User: The target is an AAA+ superfamily protein from Indibacter alkaliphilus, and the sequence used may be one domain of it.
Target sequence: MKIHFARGAVFENLILTEILKNELNQGQKPNVYYWRDNHQNVVDIIQEKNSKLIAYEIKSSETYHLDFLKGLKYIKKLAPDTTLKLIYAGELYQEREGIQIRNWKNLE
Starting binder, a 94-residue minibinder: QDEAAFYLRVESLNGTSVEFTVTKKNKKGKSYFELPITPSDDLDDDFEKFVKKIKKKFKKIIKKYNKKDDFDDFDDITDDLTKAFLKLLKKRNQ

Computed backbone of the complex, before any changes:
Amino acid sequence: MKIHFARGAVFENLILTEILKNELNQGQKPNVYYWRDNHQNVVDIIQEKNSKLIAYEIKSSETYHLDFLKGLKYIKKLAPDTTLKLIYAGELYQEREGIQIRNWKNLE
Amino acid sequence: QDEAAFYLRVESLNGTSVEFTVTKKNKKGKSYFELPITPSDDLDDDFEKFVKKIKKKFKKIIKKYNKKDDFDDFDDITDDLTKAFLKLLKKRNQ
Repeated sequence: MKIHFARGAVFENLILTEILKNELNQGQKPNVYYWRDNHQNVVDIIQEKNSKLIAYEIKSSETYHLDFLKGLKYIKKLAPDTTLKLIYAGELYQEREGIQIRNWKNLE
Repeated sequence: QDEAAFYLRVESLNGTSVEFTVTKKNKKGKSYFELPITPSDDLDDDFEKFVKKIKKKFKKIIKKYNKKDDFDDFDDITDDLTKAFLKLLKKRNQ
């Protein structure tokens, strides 16, 4: 079977749906926002939970690239207490430079 | 004349969104930043309160930059606005 990720927007909606499902299953009102910037795309999704921030960068690529961390590093500089997650279609499960790298099937 | 210095769209999960644009203007050889007044409409009370806090903080930051005699630095104001938004978001449910 051939799997196609035709658009990043479809992949982002998949990730957003998982975040919402997890929050609702915990009986919590989701506090999740899209971030869009004309001059610089910072990160795709920002969430507040228990007075902490979680920033998500989402890439539909199965191959990790170093430039994927750019927006997350900017958030780290401005709000150092933020949990930083790169969500992508590959299989790395590790932490690099304080950023959690995760497959879309395992956001934790 | 007008140049966007900062743009932020806050979109809630029910599809309600508010946009914040900070524009650099030039009049008679002087540069200044402006946050145009955007009408807020039928937002739920909690989201509207959050939006008002954002507007208030952004206006204070812009006022600080507009008092400078030096010409602007886009990167500095963008960092300050972003940091202020992140701080307000972190405290939203407190």
The structures and every verdict on binding here are computed, not measured in the laboratory.

User: Take the starting design as the current lead. What happens with A4V, E11G, K83P and L86M together?

Advisor: This mutant is expected to be a much weaker binder, so the lead stays as it is. In the lead, L86 on the binder's helix 2 rests against the target's W35, I46 and L53, E11 on strand 1 lies on Y34, and the backbone of A4 hydrogen-bonds to H39. The model finds no settled placement for the mutant, so there are no new contacts to compare. K83P may matter most simply because proline tends to break helices, but the four changes cannot be separated.

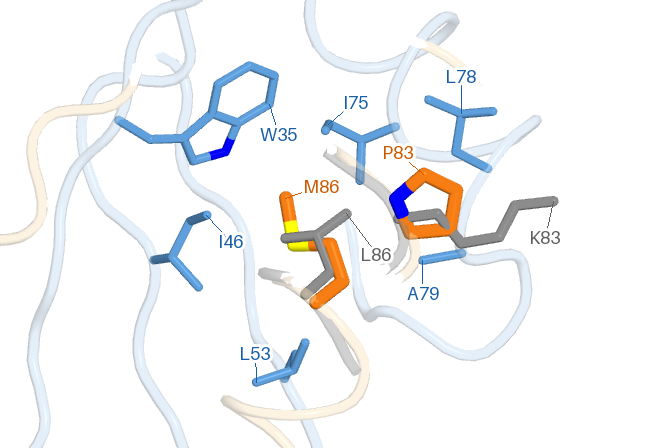
Close-up of L86M and K83P near the target's W35, I46, L53 and L78, with the old side chains gray, the new ones orange and the target's residues blue. Dashes in these pictures mark polar contacts in a single prediction; some don't hold up in repeat predictions, and the text doesn't count them.

User: And R9S, E11I and L86V on the same lead?

Advisor: Predicted affinity decreases sharply, and none of the three is kept. R9 and E11 sit on strand 1, where R9 only grazes the target's Y34, W35 and R36 while E11 lies on Y34. L86 fills the space by W35, I46 and L53. Again the mutant has no reliable modelled position. Valine is smaller than leucine, so V86 perhaps fills that greasy patch less well, though the other two mutations could share the blame.

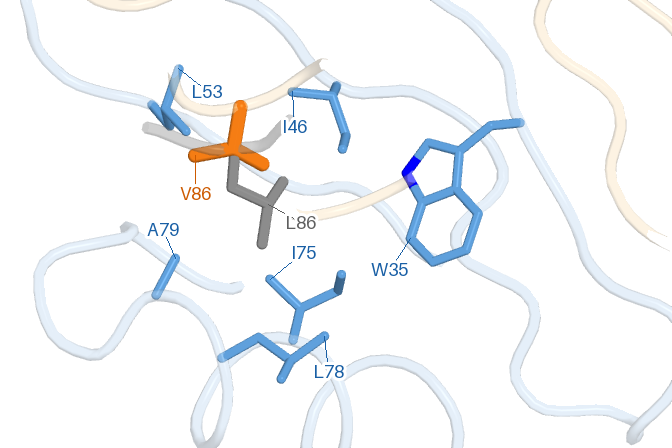
Close-up of L86V beside the target's W35, I46, L53 and I75.

User: What about F6S, L13V, K90H and N93L?

Advisor: This one is expected to hurt, though less severely, and the lead is unchanged. The binder shifts on the target. H90 loses K90's salt bridge with the target's D81 and its contacts with S51 and L53. L93 touches E48, S51, K52 and L53, but gives up N93's hydrogen bond to E48. S6 now meets W35, and V13 keeps P30 but trades L20 for K29. Losing the charge pair at 90 is a plausible cost, not a proven one, since four mutations came together.

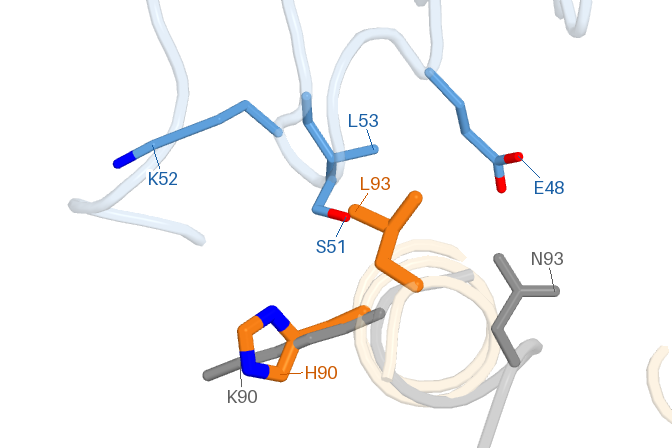
Close-up of N93L and K90H near the target's E48, S51, K52 and L53, with the old binder laid onto the new pose.

User: Now L8A, E11Q and T82R?

Advisor: Predicted affinity decreases, so the lead holds. R82, on helix 2, actually gains: it keeps W35 and L78 and adds a salt bridge with the target's D37 and a hydrogen bond to Y74. On strand 1, however, A8 only grazes W35, where L8 had lain firmly against it, and Q11 loses its contact with Y34. Alanine's small side chain probably covers the tryptophan poorly, which may outweigh the new polar links.

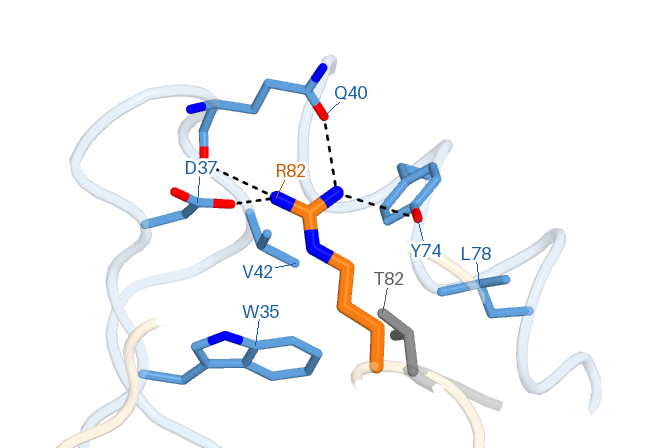
Close-up of T82R with the target's W35, D37, Y74 and L78.

User: Try L8K, L86K and R92L.

Advisor: The mutant is expected to bind far more weakly, and nothing is carried forward. L8 and L86 both press on the target's W35, and L86 also reaches I46 and L53. R92, in the loop after helix 2, hydrogen-bonds to N31 and Y33. No dependable pose emerges for the mutant. The likely trouble is two lysines placing charge where the lead has hydrophobic contact, although leucine at 92 also cannot make arginine's hydrogen bonds.

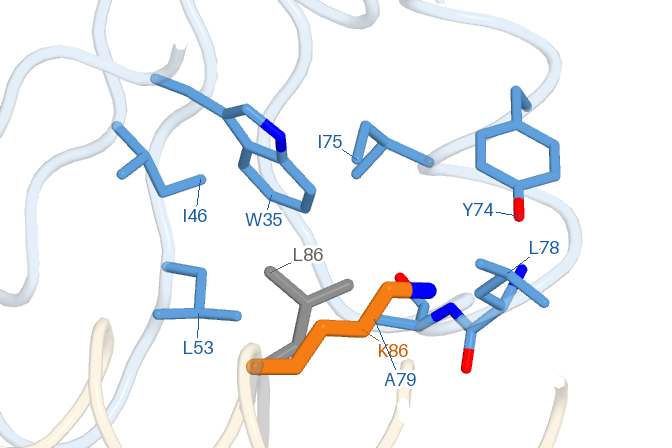
Close-up of L86K near the target's W35, I46, L53 and I75, with the mutant laid onto the earlier design's pose.

User: S12M, F85I and K90S?

Advisor: These are expected to help, and all three carry forward into a new current lead. M12, on strand 1, lies on the target's Y33, where S12 had no steady contact. I85 still covers W35. S90 keeps L53 but drops S51 and the salt bridge with D81. Elsewhere, the binder's R9 and E11 gain backbone pairing with the target's R36 and Y34. Methionine's larger hydrophobic side chain may contribute, but no single mutation can be credited.

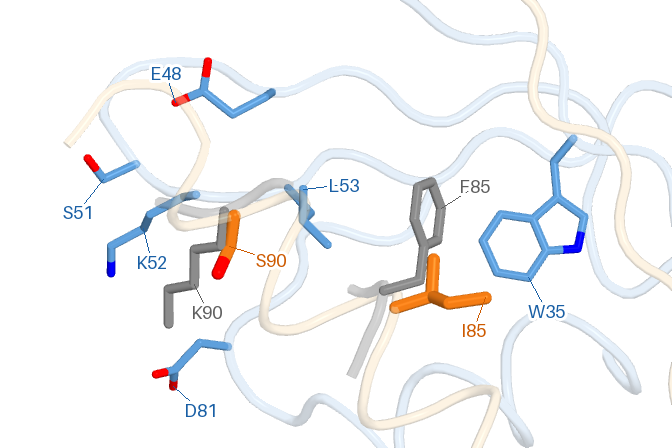
Close-up of K90S and F85I near the target's W35, S51, L53 and D81.

User: On that new lead, D79E, L89Q and R92S?

Advisor: Predicted affinity drops by a large margin, and the lead stays. D79 on helix 2 hydrogen-bonds to the target's Y74, forms a salt bridge with K77 and touches L78. L89 rests on Y33, and R92 hydrogen-bonds to the same tyrosine. The mutant has no trustworthy placement. Glutamate keeps the charge at 79, so the more suspect changes are perhaps L89Q, which puts a polar group in a hydrophobic spot, and the much shorter S92.

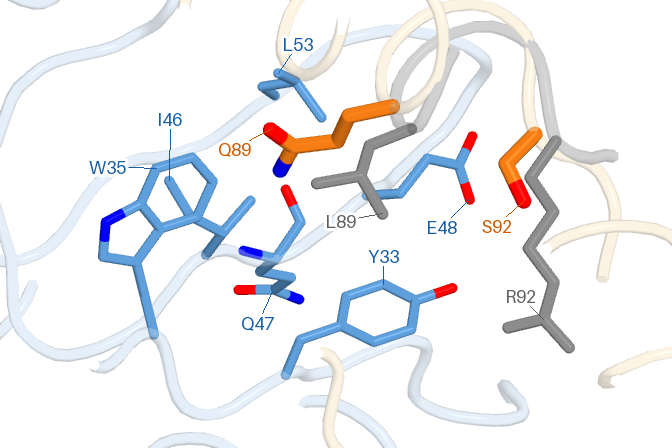
Close-up of L89Q and R92S near the target's Y33, W35, I46 and L53, with the mutant laid onto the earlier design's pose.

User: Y7F, L8F and R9L, all on strand 1?

Advisor: Predicted affinity barely changes, and the lead is retained. F7 touches the target's W35 and D37 instead of D37 and N38. F8 moves from W35 to Y34 and R36, and its backbone now pairs with R36, a role R9 held before. L9 lies on W35. In exchange, V10 loses Y33 and E11 loses its links with Y34. Gains and losses seem to balance, perhaps because all three replacements are hydrophobic and still find aromatic or aliphatic surface.

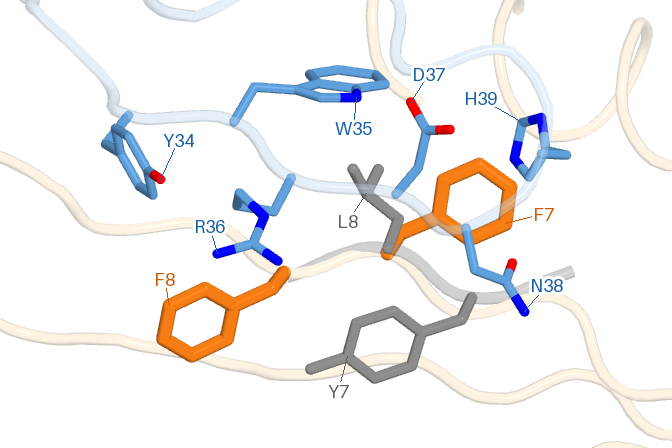
Close-up of Y7F and L8F with the target's Y34, W35, R36 and D37.

User: Y7H, R9I and Q94M?

Advisor: Here too the mutant is expected to bind about as well as the lead, which remains in place. H7 keeps N38, adding backbone pairing with it, but leaves D37, which L8 now touches. I9 preserves R9's backbone pairing with the target's R36. M94 loses the loop's hydrogen bond to S51. Backbone pairing does not depend on the side chain's charge, which may be why R9I is tolerated.

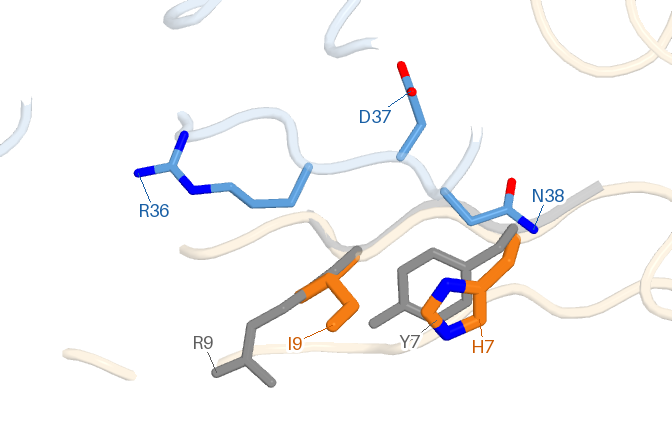
Close-up of Y7H and R9I with the target's R36, D37 and N38.

User: K83I, L89I and S90Y, all on helix 2?

Advisor: This mutant is expected to be a much weaker binder, and the lead stands. The local contacts look respectable: I83 still meets the target's L78, Y90 still meets L53, and I89 swaps Y33 for V32 and L53. But the whole pose shifts, and L8 loses W35 while Y7 leaves D37 and N38. Tyrosine is far bulkier than serine, so Y90 may push the helix out of place; that is only an inference from a combined change.

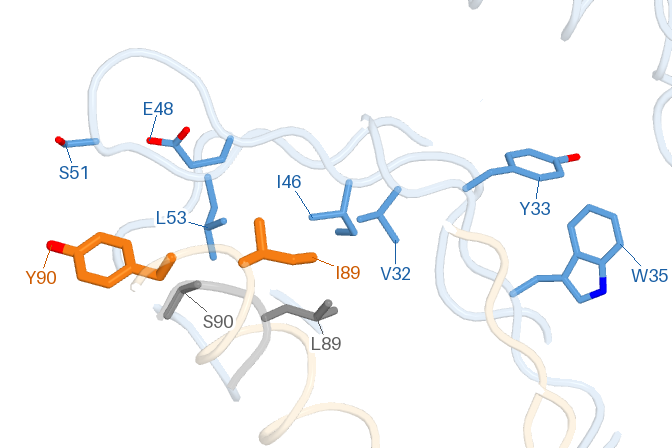
Close-up of L89I and S90Y near the target's V32, Y33, E48 and L53.

User: E11Y, L86K and S90D?

Advisor: Predicted affinity falls heavily, so none of these is adopted. In the lead, E11 pairs with and lies on the target's Y34, L86 sits among W35, L53, I75 and A79, and S90 touches L53. The model cannot place the mutant with confidence. A charged lysine among those hydrophobic residues is a likely problem, but Y11 and D90 are also untested on their own.

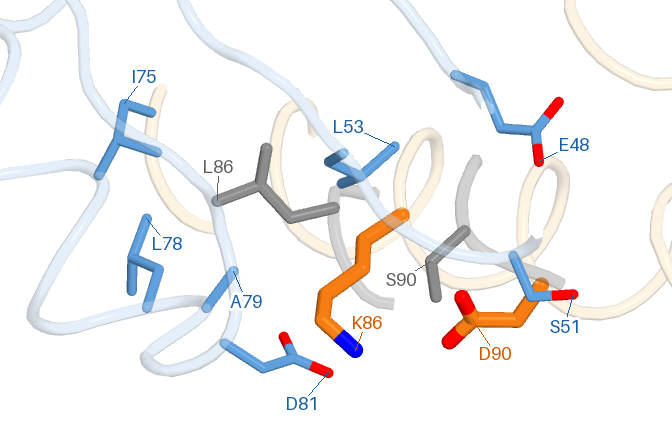
Close-up of L86K and S90D near the target's L53, I75, A79 and D81.

User: E11M, T82M, L89F and S90H?

Advisor: A large loss of binding is predicted, and the lead is untouched. T82 lies between the target's W35 and L78, L89 is on Y33, S90 is on L53, and E11 holds Y34. No secure pose is found for the mutant. Three of the replacements put larger side chains on helix 2, so crowding is a reasonable guess, while E11M also removes a charge on the strand.

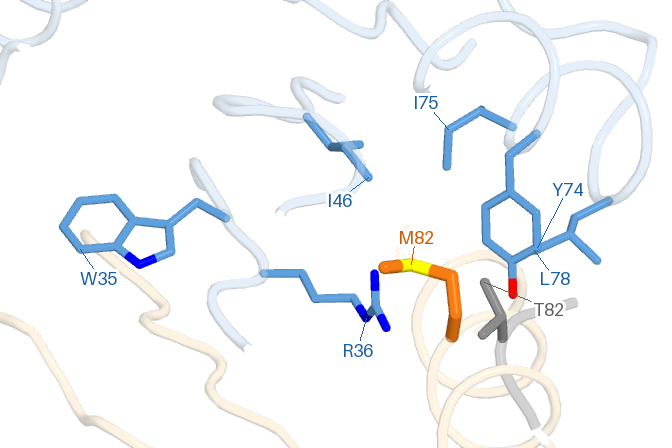
Close-up of T82M near the target's W35, Y74, I75 and L78.

User: L8M, L86G and L89Q?

Advisor: The mutant is expected to bind far less well, leaving the current lead in force. All three leucines touch hydrophobic or aromatic target residues: L8 on W35, L86 on W35, L53, I75 and A79, and L89 on Y33. The mutant's position is too uncertain to read. Glycine has no side chain to fill the space left by L86, which probably hurts, though the contribution of each mutation stays unknown.

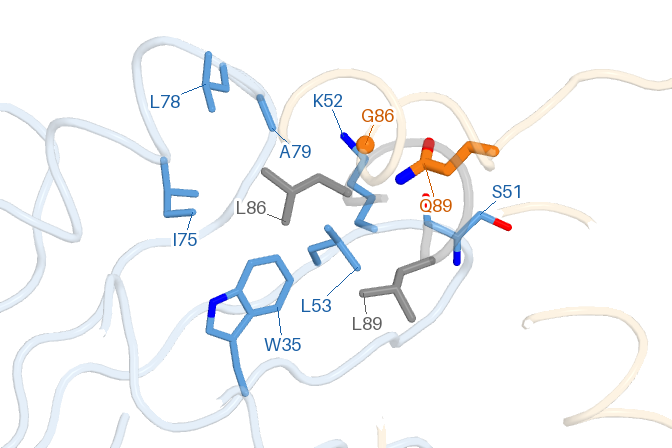
Close-up of L89Q and L86G near the target's W35, L53, I75 and A79, with the mutant laid onto the earlier design's pose.

User: A4R, E11D and S90F?

Advisor: Predicted affinity decreases, and the lead is kept. D11 retains both the backbone pairing and the contact with the target's Y34. F90 even touches more than S90 did, adding S51 and K52 to L53. Yet N93 loses its hydrogen bond to E48, L86 loses A79, and R4 no longer brushes N38 and H39. The bulk of F90 may disturb its neighbors, but the combination does not prove it.

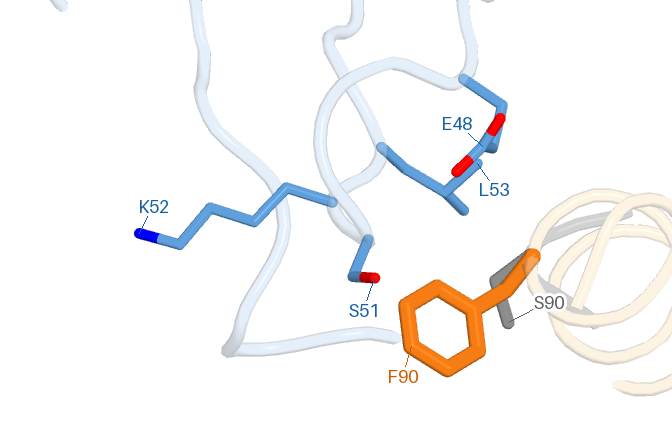
Close-up of S90F with the target's E48, S51, K52 and L53.

User: F6S, E11V and D79I?

Advisor: This is expected to hurt badly, and the lead does not move. I79 only grazes the target's Y74 and L78, losing D79's hydrogen bond to Y74 and its salt bridge with K77. V11 still lies on Y34 but without backbone pairing, and R9 now pairs with Y34 instead of R36. L13 also leaves L16 and V32. An uncharged isoleucine cannot replace aspartate's polar links, one plausible part of the loss.

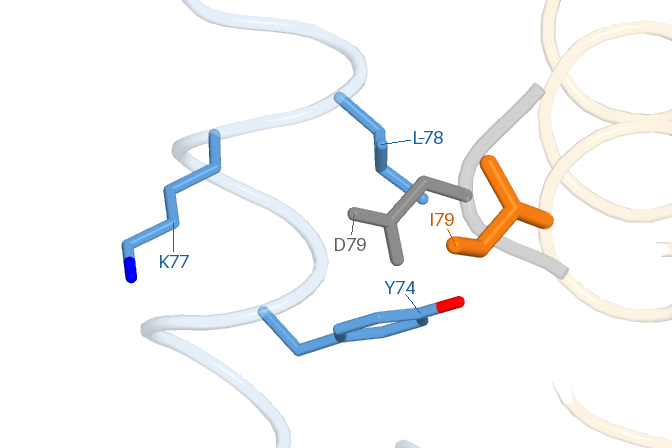
Close-up of D79I with the target's Y74, K77 and L78.

User: F33Y, P36E, I37S and T38E, on strand 3?

Advisor: Predicted affinity increases, and all four join the current lead alongside M12, I85 and S90. None of these positions has a steady contact with the target, before or after, so the interface contacts do not explain the gain. The new residues are more polar, which might suit an exposed part of the binder itself, but that is a guess.

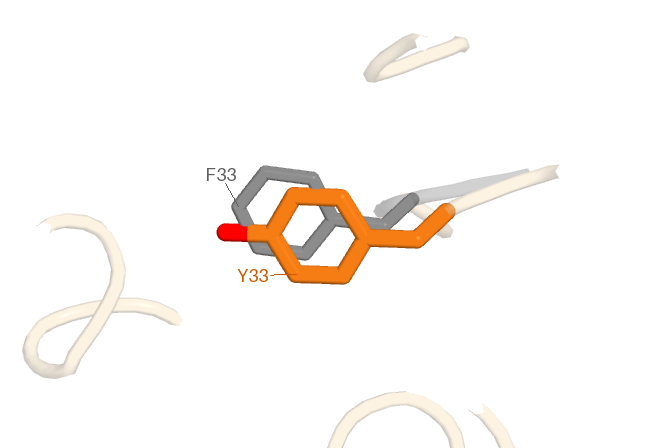
Close-up of F33Y, with no target residue close enough to be drawn.

User: With those in place, E34I, P39F and S90K?

Advisor: The mutant is expected to be a weaker binder, so S90 and the rest of the lead remain. K90 regains S51 and the salt bridge with the target's D81 while keeping L53, and T82 adds Y74. The only listed loss is K83's contact with L78. I34 and F39 do not touch the target. The contacts therefore give no clear reason; extra hydrophobic surface on strand 3 is one possibility.

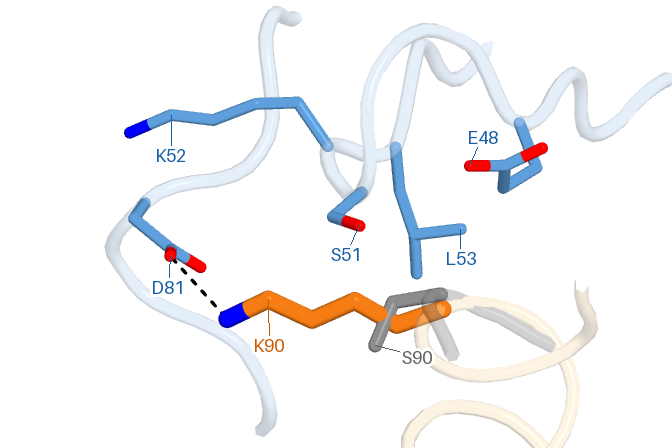
Close-up of S90K with the target's S51, K52, L53 and D81.

User: E11D, L13M, L86M and Q94L?

Advisor: Predicted affinity decreases greatly, and the lead survives. M86 keeps all of L86's contacts and adds the target's I46, so lost contact at 86 is not the explanation. D11 now only grazes Y34, M13 keeps L20 but exchanges L16 and V32 for P30, and R9 loses its pairing with R36. L94 cannot hold Q94's hydrogen bond to S51, yet M94 lost the same bond in a mutant that came out level. The weakened strand contacts may matter more.

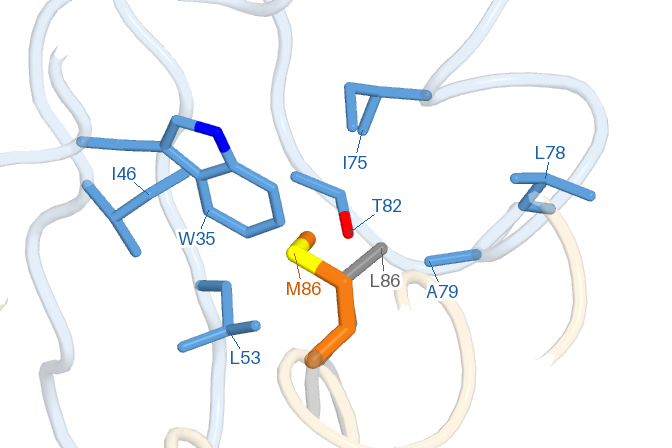
Close-up of L86M near the target's W35, I46, L53 and I75.

User: V10I, E11Q, M12T and D79R?

Advisor: Predicted affinity stays about level, so the current lead is not replaced. Q11 keeps E11's pairing and contact with the target's Y34, and T12 still touches Y33. I10 loses its firm hold on Y33, and R79 loses the hydrogen bond to Y74 but keeps L78. Glutamine is close to glutamate in size and still polar, which may help it fit here.

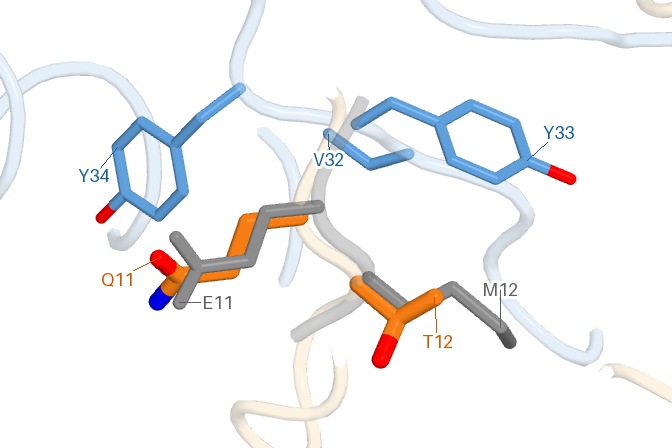
Close-up of E11Q and M12T with the target's V32, Y33 and Y34.

User: Which design is best overall?

Advisor: The lead carrying S12M, F85I, K90S, F33Y, P36E, I37S and T38E. It is predicted to bind far more strongly than the starting design.
Final sequence: QDEAAFYLRVEMLNGTSVEFTVTKKNKKGKSYYELESEPSDDLDDDFEKFVKKIKKKFKKIIKKYNKKDDFDDFDDITDDLTKAILKLLSKRNQ

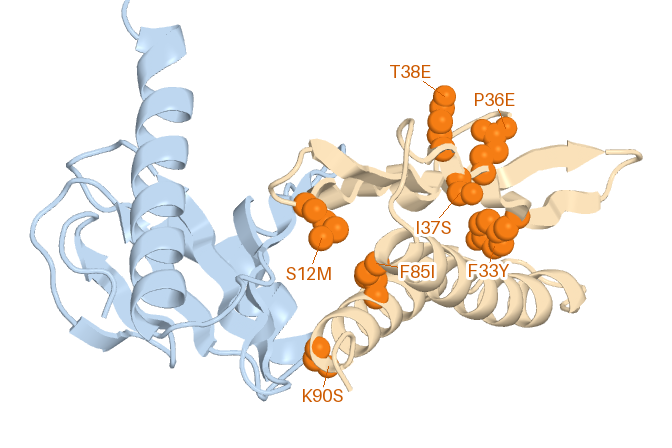
The whole final complex, with the target pale blue, the binder pale orange and the side chains that differ from the start as orange spheres.

User: So what does this target want from a binder?

Advisor: The predictions favor two cooperating surfaces. On helix 2, L86 and L89 should stay leucine: they meet W35, L53, I75, A79 and Y33, and every mutant that changed either was much weaker, though always alongside other changes. I85 and T82 also cover W35. Position 90 seems best small, as serine; larger or charged replacements all came in weaker combinations.

On strand 1, backbone pairing with R36 and Y34 matters alongside the side chains. Position 8 favors a hydrophobic residue large enough to cover W35, with leucine the safest choice. Position 11 favors glutamate or glutamine, while hydrophobic replacements appeared only in much weaker mutants. Positions 7 and 9 look tolerant, although R9S was in a poor mutant. M12 gives useful contact with Y33, but threonine may serve.

D79 offers polar links to Y74, yet arginine was tolerated in one combination, so it is helpful rather than clearly essential. In the end loop, R92 and N93 are best left polar to keep their hydrogen bonds to Y33 and E48. Avoid lysine or glycine at 86, proline within helix 2, and judging a mutation by contact alone: several mutants gained contacts and were still predicted to be weaker.